Engineer: The target is a YdhG-like domain-containing protein from Chloroflexota: MTAIDDYLTTVEPSKRKELDRIRALAKQTVPDAEEAIVYGMPTLKYRNKPLLGFAARKNHIGIYPYSGQVIETLQDQLQDYSSSKGAIRIPLDRPISEEMLQQIIHLRLLQITHS

The starting nanobody is: QVQLQESGGGLVQAGGSLRLSCAASGGTLTSYLMAWFRQAPGKAREFAAGILGIAAVTDYEDSVKGRFTISRDNAKNTMYLQMNSLKPEDTAVYYCAALDLRSPPISYRPESMDYWGKGTQVTVSS

This is the structural model for those sequences.
């Protein structure tokens, strides 16, 4: 039982199902990612840096790449979603595709391993 | 097993243009970080341009920005490098490379690349 498991027990079923999907895809993409809660939000970490946050919000799922640059770089591809400098709002009726989630993760990984 | 084959190299006058192609087999390019590297005589192999993932996010080494354009045709499983305003300093063997995105870490360092082409010579005369 992880801290993310505990968080998910508090989430209503339709949002929980989507968060479970996002969690599974992200761990498949980055098997070495460590699960954590950062500022109350489920977060995967890589090399002790935040990789991807994902949380239930009132009317959507929030995706948090911990990088405004990742969101800015993908702004054309994310134009069908509401976004801000740190967050992408995913409506439950338009879930994020596996490919787009992987693209977000890969850009963040490149930042974390950049040198 | 991914196989990469470069083509399109040759001799060109300074100020001219060339388009390099990298045909791939054994893998789908959107599953890879793809890059062009170049190696001038007596120098280390260096990153020139890269293209990443389904969204085709591009990156360029500073000395080629604005002159080189990397692109990809997913239907043909082929990556391209359009090289404009060529300079004698661009003379090098150009290599296509791929990094499997299913295995972190992800970087444009040559040491991180999983697959390499054999290279194609580009010679820019004064």
């Amino acid at each position: 039982m992880t801290a993310i498991d505990d968080y998910l027990t508090t989430v209503e079923p339709s949002k929980r199902k989507e968060l479970d999907r996002i969690r599974a895809l992200a761990k498949q993409t980055v098997p070495d990612a460590e699960e954590a809660i950062v500022y109350g939000m489920p977060t995967l970490k890589y090399r002790n840096k935040p990789l991807l946050g994902f949380a239930a919000r009132k009317n959507h799922i929030g995706i948090y790449p911990y990088s405004g640059q990742v969101i800015e770089t993908l702004q054309d591809q994310l134009q069908d979603y509401s976004s801000s400098k740190g967050a992408i709002r995913i409506p439950l009726d338009r879930p994020i595709s596996e490919e787009m989630l992987q693209q977000i993760i890969h850009l963040r990984l490149l930042q974390i391993t950049h040198s | 097993q991914v196989q990469l084959q470069e083509s399109g190299g040759g001799l060109v006058q300074a100020g001219g243009s060339l388009r390099l192609s990298c045909a791939a087999s054994g893998g789908t390019l959107t599953s890879y970080l793809m890059a062009w590297f170049r190696q001038a005589p007596g120098k280390a192999r260096e990153f020139a341009a890269g293209i990443l993932g389904i969204a085709a996010v591009t990156d360029y080494e500073d000395s080629v920005k604005g002159r080189f354009t990397i692109s990809r045709d997913n239907a043909k499983n082929t990556m391209y490098l359009q090289m404009n305003s060529l300079k004698p300093e661009d003379t090098a063997v150009y290599y296509c490379a791929a990094l499997d995105l299913r295995s972190p870490p992800i970087s444009y360092r040559p040491e991180s690349m999983d697959y390499w082409g054999k290279g194609t010579q580009v010679t820019v005369s004064s």

Where do they meet?

Analyst: On a largely helical surface. The binder's CDR2 loop lies against target Gln103 and Leu107, and CDR3 against target His106, Leu109, Leu110 and Thr113. Numbering is sequential along each chain, not by antibody convention. Structures and binding outcomes here are all computed, not measured.

Engineer: In the binder, does leucine 101 to tryptophan with serine 107 to aspartate weaken or strengthen binding?

Analyst: Weakens it greatly, by prediction. In CDR3, Leu101 rests on and hydrogen-bonds to target His106, while Ser107 grazes Leu110 and Thr113. The mutant has no reliable placement, so bulk and charge are both suspects.

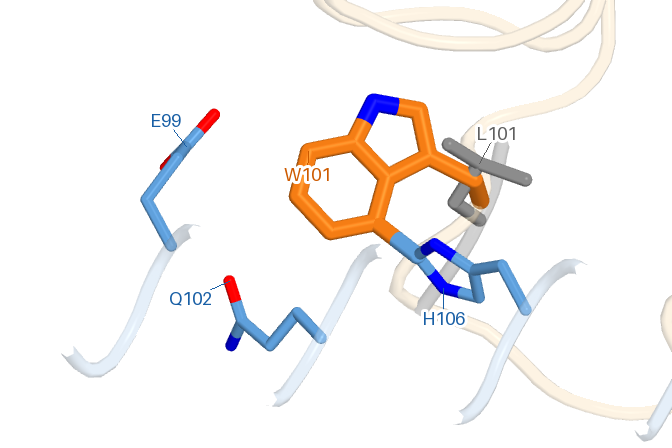
Leucine 101 to tryptophan near target Glu99, Gln102 and His106, with the old side chain gray, the new orange and target residues blue. Throughout, dashed lines are the polar contacts of just the one model drawn; the text goes by what most predictions agree on, which may be fewer bonds.

Engineer: Tell me plainly whether alanine 55 to leucine with isoleucine 106 to leucine helps or harms.

Analyst: Predicted binding is helped, making this the running best. In CDR2, Leu55 trades target Gln77 for Met100, a fitting hydrophobic partner. In CDR3, Leu106 keeps isoleucine's contacts with target His106, Leu109, Leu110 and Thr113. Neither mutation earns sole credit.

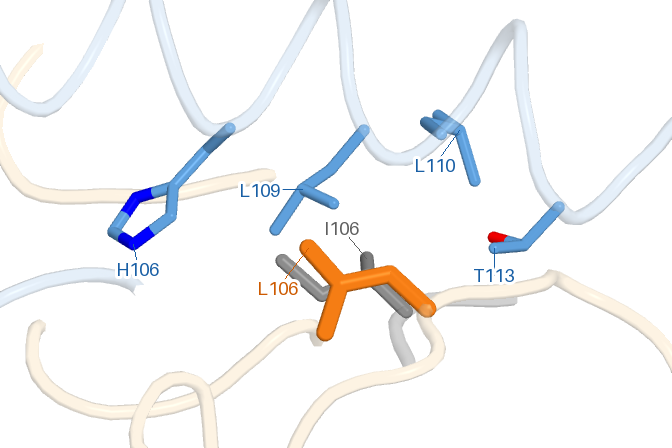
Isoleucine 106 to leucine beside target His106, Leu109, Leu110 and Thr113.

Engineer: How should leucine 55 to methionine rank against the running best?

Analyst: Above it in predicted binding, so it carries forward. Met55 keeps target Met100 and Gln103 and regains Gln77, probably because a flexible, unbranched chain can reach across them.

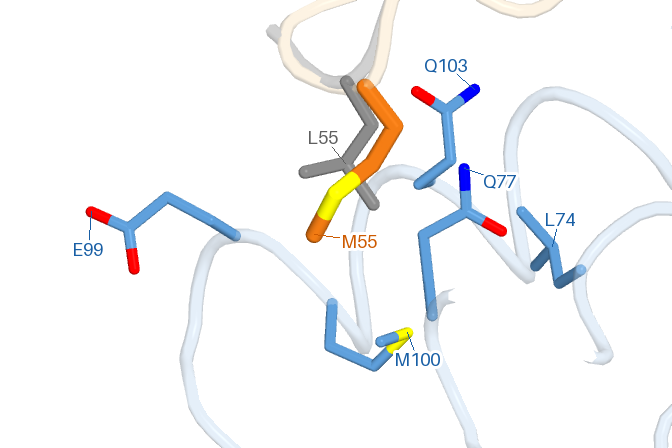
Leucine 55 to methionine among target Gln77, Met100 and Gln103.

Engineer: Does methionine 55 to alanine with leucine 106 to threonine compromise recognition?

Analyst: Yes, modelled recognition suffers. Ala55 loses target Met100. Thr106 keeps the backbone hydrogen bond to target Thr113 but loses the packing against His106, Leu109 and Leu110. Both shed hydrophobic contact, the likely cost.

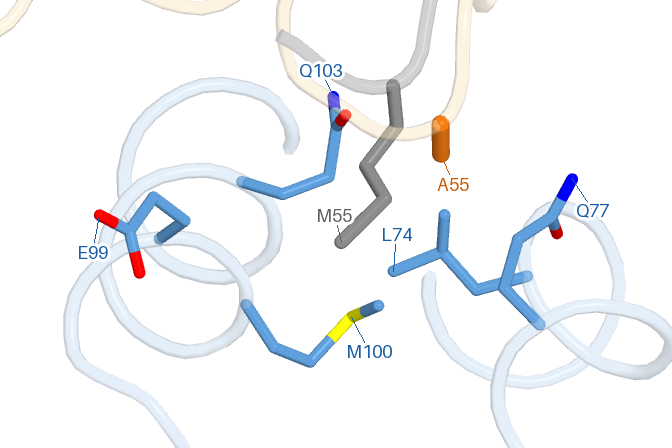
Methionine 55 to alanine near target Gln77, Met100 and Gln103.

Engineer: Should leucine 52 to tyrosine count as a gain-of-binding mutant?

Analyst: No, it's a large predicted loss. Leu52 in CDR2 nestles against target His106 and Leu107. With tyrosine no dependable complex emerges, suggesting the ring doesn't fit.

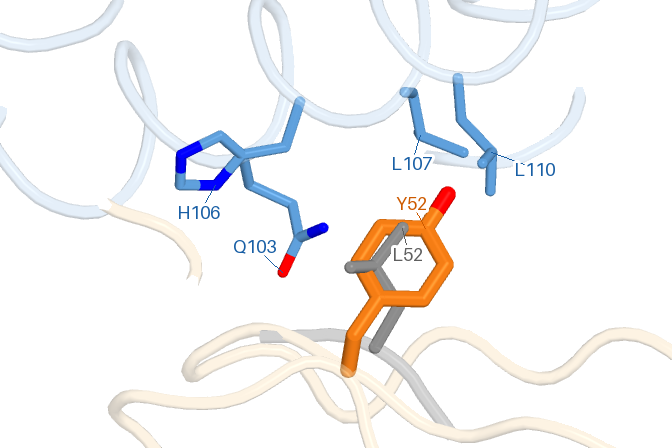
Leucine 52 to tyrosine beside target His106 and Leu107.

Engineer: Would leucine 106 to tyrosine with arginine 109 to histidine bind weaker or stronger?

Analyst: Weaker, the prediction says. Tyr106 preserves leucine's contacts. Binder Arg109 in CDR3 hydrogen-bonds to the backbone of target Thr113 and His114, whereas the shorter histidine only brushes His114. That may explain it, though tyrosine isn't cleared.

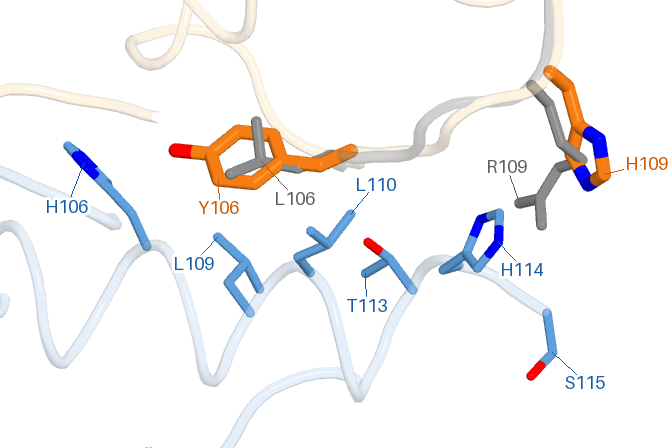
Leucine 106 to tyrosine and arginine 109 to histidine near target Leu110, Thr113 and His114.

Engineer: Does proline 105 to aspartate weaken or strengthen binding?

Analyst: Strengthens it, as modelled, giving a new running best. Pro105 in CDR3 simply leans on target Arg47 and Thr113. Aspartate forms a salt bridge with Arg47 and a hydrogen bond to Tyr46, so complementary charge probably pays.

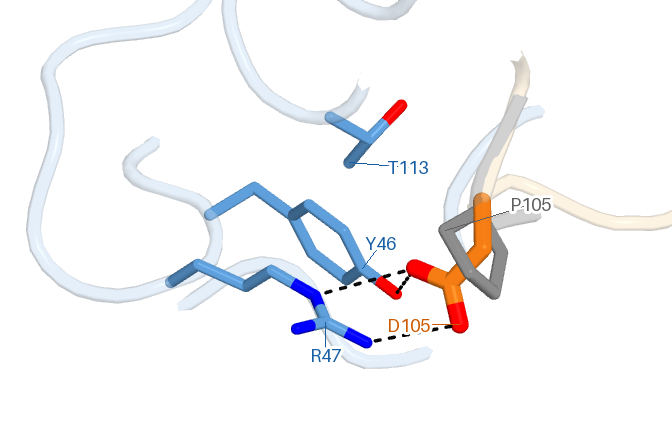
Proline 105 to aspartate beside target Tyr46, Arg47 and Thr113.

Engineer: Does proline 104 to alanine with tyrosine 108 to valine help or harm?

Analyst: It harms predicted binding badly. In CDR3, Pro104 touches target Tyr46 and Leu109, while Tyr108 covers Leu110 and makes a backbone hydrogen bond to His114. The mutant's position is uncertain; smaller residues may leave gaps.

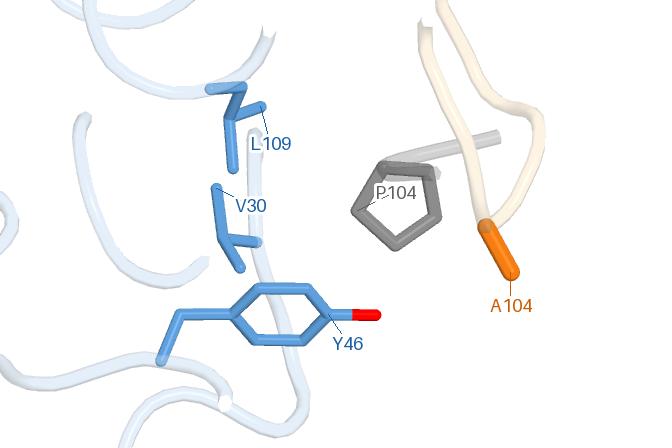
Proline 104 to alanine, laid onto the earlier pose, near target Val30, Tyr46 and Leu109.

Engineer: Where does methionine 55 to alanine with aspartate 105 to phenylalanine rank?

Analyst: Far below the running best in computed binding, with no trustworthy placement. Alanine lacks the reach to target Met100, and phenylalanine cannot form a salt bridge with Arg47. Either could contribute.

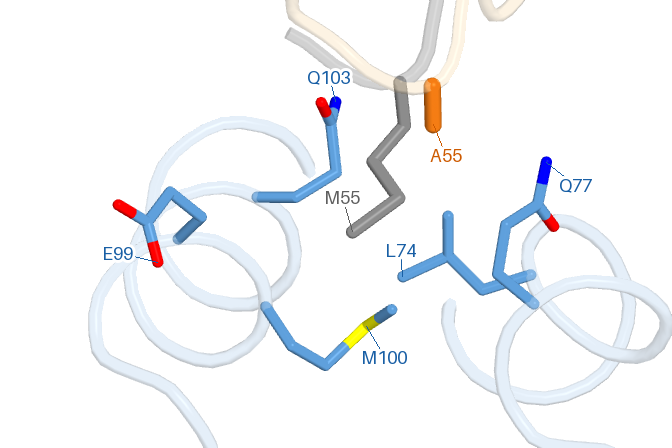
Methionine 55 to alanine near target Gln77, Met100 and Gln103.

Engineer: Does leucine 101 to arginine with serine 107 to glycine compromise recognition?

Analyst: Yes, severely, by prediction. Binder Leu101 sits on target His106, and Ser107 now on His114. No convincing arrangement remains, perhaps from the added charge or a looser loop.

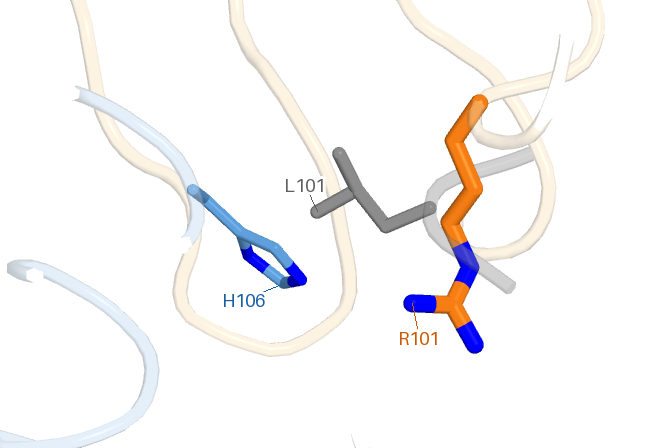
Leucine 101 to arginine beside target His106.

Engineer: Is leucine 106 to glycine with tyrosine 108 to serine a gain-of-binding mutant?

Analyst: No, expected binding drops sharply, and the complex is ill-defined. Both original side chains cover target Leu110, and binder Leu106 also meets His106 and Leu109. Stripping them plausibly empties the hydrophobic center.

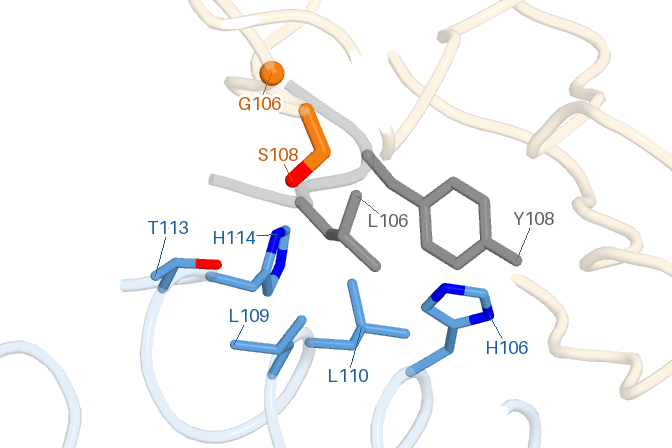
Leucine 106 to glycine and tyrosine 108 to serine, laid onto the earlier pose, near target His106, Leu109 and Leu110.

Engineer: Would serine 103 to threonine with proline 104 to leucine bind weaker or stronger?

Analyst: Stronger, by prediction, and it becomes the running best. Binder Ser103 has no lasting contact, and threonine just skims target Tyr46. Leu104 keeps Tyr46 and Leu109 and adds Val30, plausibly filling that hydrophobic patch, though its effect isn't isolated.

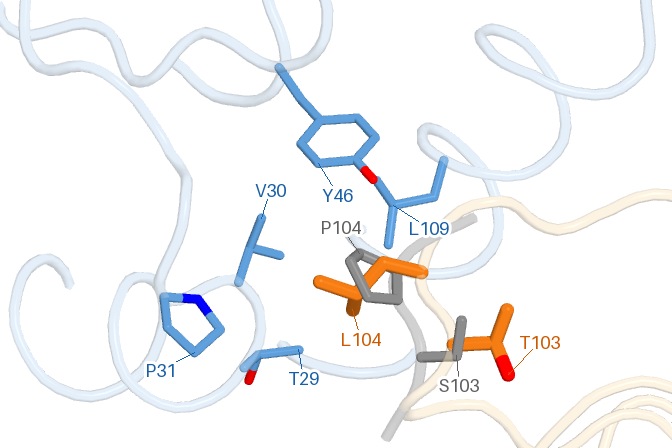
Proline 104 to leucine and serine 103 to threonine near target Val30, Tyr46 and Leu109.

Engineer: Does leucine 101 to tyrosine with leucine 104 to isoleucine weaken or strengthen binding?

Analyst: Weakens it greatly in the model, leaving no credible placement. A ring may fit poorly against target His106, or isoleucine's branching may disturb the packing on Val30, Tyr46 and Leu109.

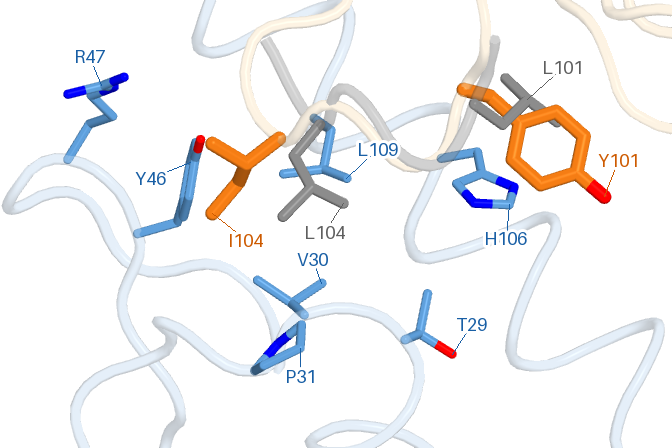
Leucine 104 to isoleucine and leucine 101 to tyrosine, laid onto the earlier pose, near target Val30, Tyr46, His106 and Leu109.

Engineer: Plainly, does leucine 101 to phenylalanine alone help or harm?

Analyst: It does heavy harm to predicted binding. Phe101 still touches target His106, but binder Leu104 loses target Leu109. The ring may shift the loop, though the contacts hardly explain so large a drop.

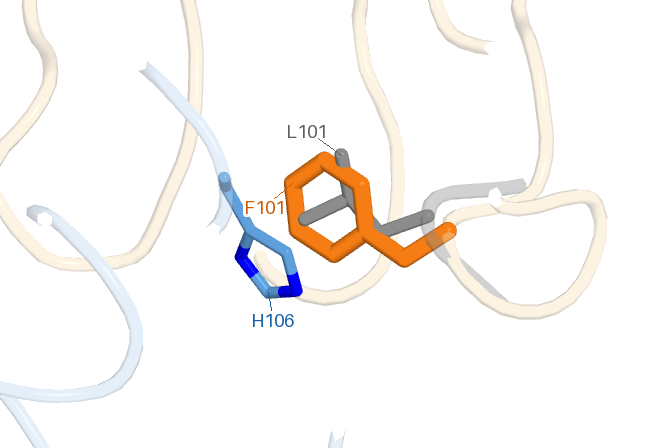
Leucine 101 to phenylalanine beside target His106.

Engineer: How should valine 57 to proline with leucine 101 to tyrosine rank?

Analyst: Far below the running best in predicted binding, without a reliable complex. Val57 lies against target Gln103 and Leu107, and proline could distort CDR2, but another ring facing target His106 might suffice.

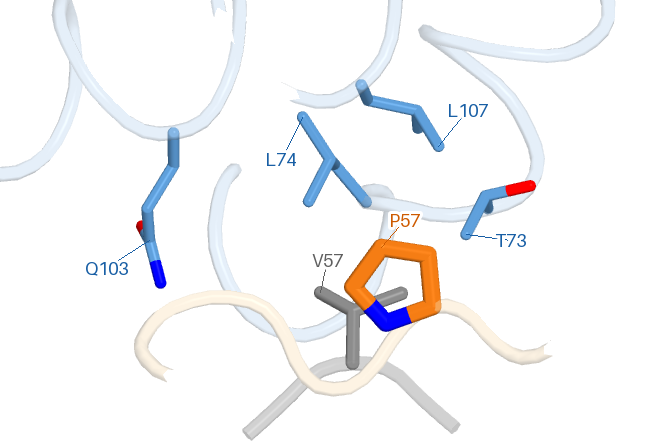
Valine 57 to proline near target Thr73, Gln103 and Leu107.

Engineer: Does leucine 104 to arginine with leucine 106 to valine compromise recognition?

Analyst: Yes, modelled recognition falls steeply, and the placement is unclear. Arginine would bring charge to the patch at target Val30 and Leu109, and valine may be too short to span His106, Leu109 and Leu110.

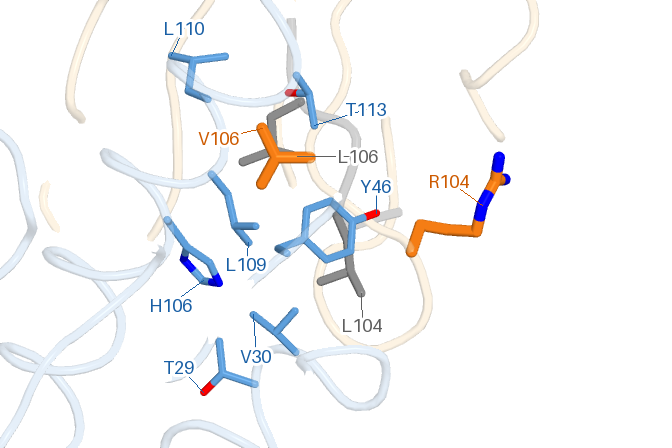
Leucine 106 to valine and leucine 104 to arginine near target Val30, His106, Leu109 and Leu110.

Engineer: Should leucine 104 to tryptophan with serine 107 to methionine count as a gain?

Analyst: No, predicted binding is much worse, with no settled arrangement. Tryptophan may overfill leucine's space by target Val30 and Tyr46, or methionine may crowd His114 where serine fits.

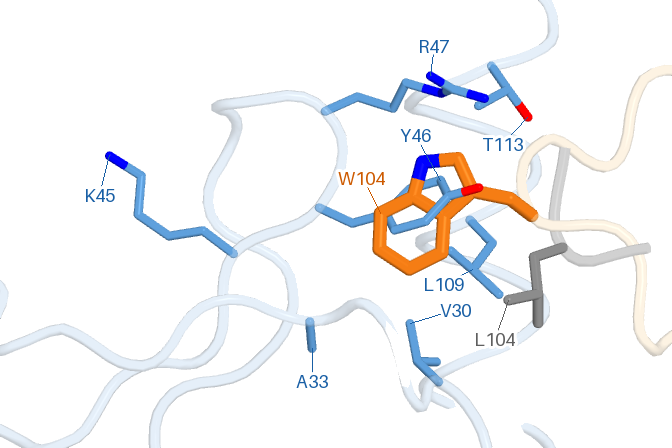
Leucine 104 to tryptophan, laid onto the earlier pose, near target Val30, Tyr46 and Leu109.

Engineer: Would leucine 101 to phenylalanine with aspartate 105 to serine bind weaker or stronger?

Analyst: Much weaker, by prediction, and no dependable complex appears. Serine gives up the charge pairing with target Arg47, but phenylalanine facing His106 is already costly alone, so serine's share is unknown.

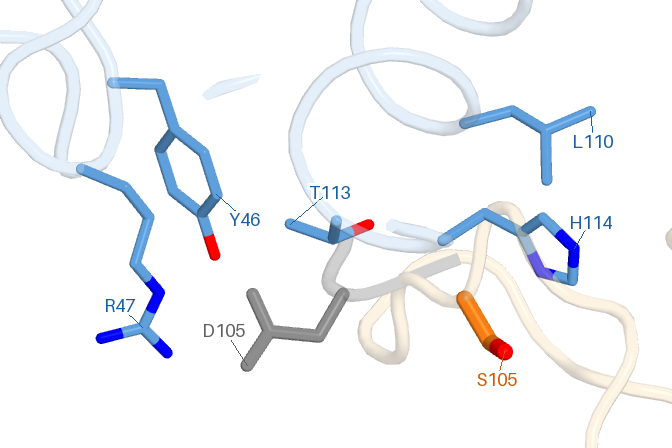
Aspartate 105 to serine, laid onto the earlier pose, near target Tyr46, Arg47 and Thr113.

Engineer: Which design is best overall?

Analyst: The one carrying Met55, Thr103, Leu104, Asp105 and Leu106. Its modelled interface is confident and its predicted binding far better than the start's: QVQLQESGGGLVQAGGSLRLSCAASGGTLTSYLMAWFRQAPGKAREFAAGILGIMAVTDYEDSVKGRFTISRDNAKNTMYLQMNSLKPEDTAVYYCAALDLRTLDLSYRPESMDYWGKGTQVTVSS

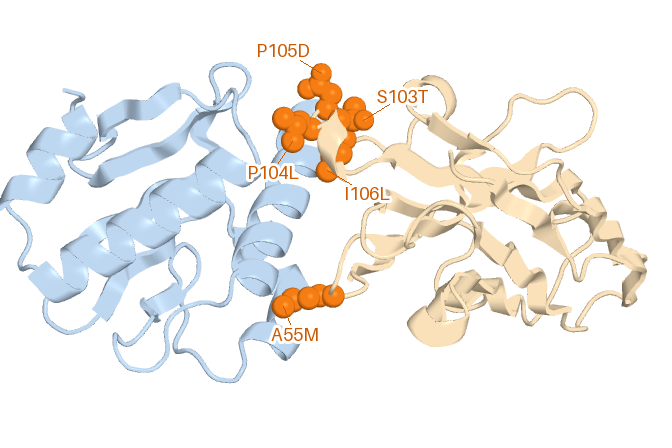
The whole final complex, with the target pale blue, the binder pale orange and side chains differing from the start as orange spheres.

Engineer: So what does this target want from a binder?

Analyst: The predictions favor fitted aliphatic side chains with polar contacts alongside. In CDR2, that means Leu52 and Val57 against target Leu107, and Met55 reaching target Gln77 and Met100, with backbone hydrogen bonds to Gln103.

In CDR3, they favor binder Leu101 on target His106, Leu104 by target Val30 and Tyr46, and Leu106 across target Leu109 and Leu110. Binder Asp105 supplies the negative charge for target Arg47, while Ser107, Tyr108 and Arg109 hold target His114.

They most clearly disfavor tyrosine at binder position 52 and phenylalanine at 101. Other bulky residues at 101, shrinking 55, 106 or 108, bulk or charge at 104, and replacing Asp105 or Arg109 also look risky, though that evidence comes from paired mutations.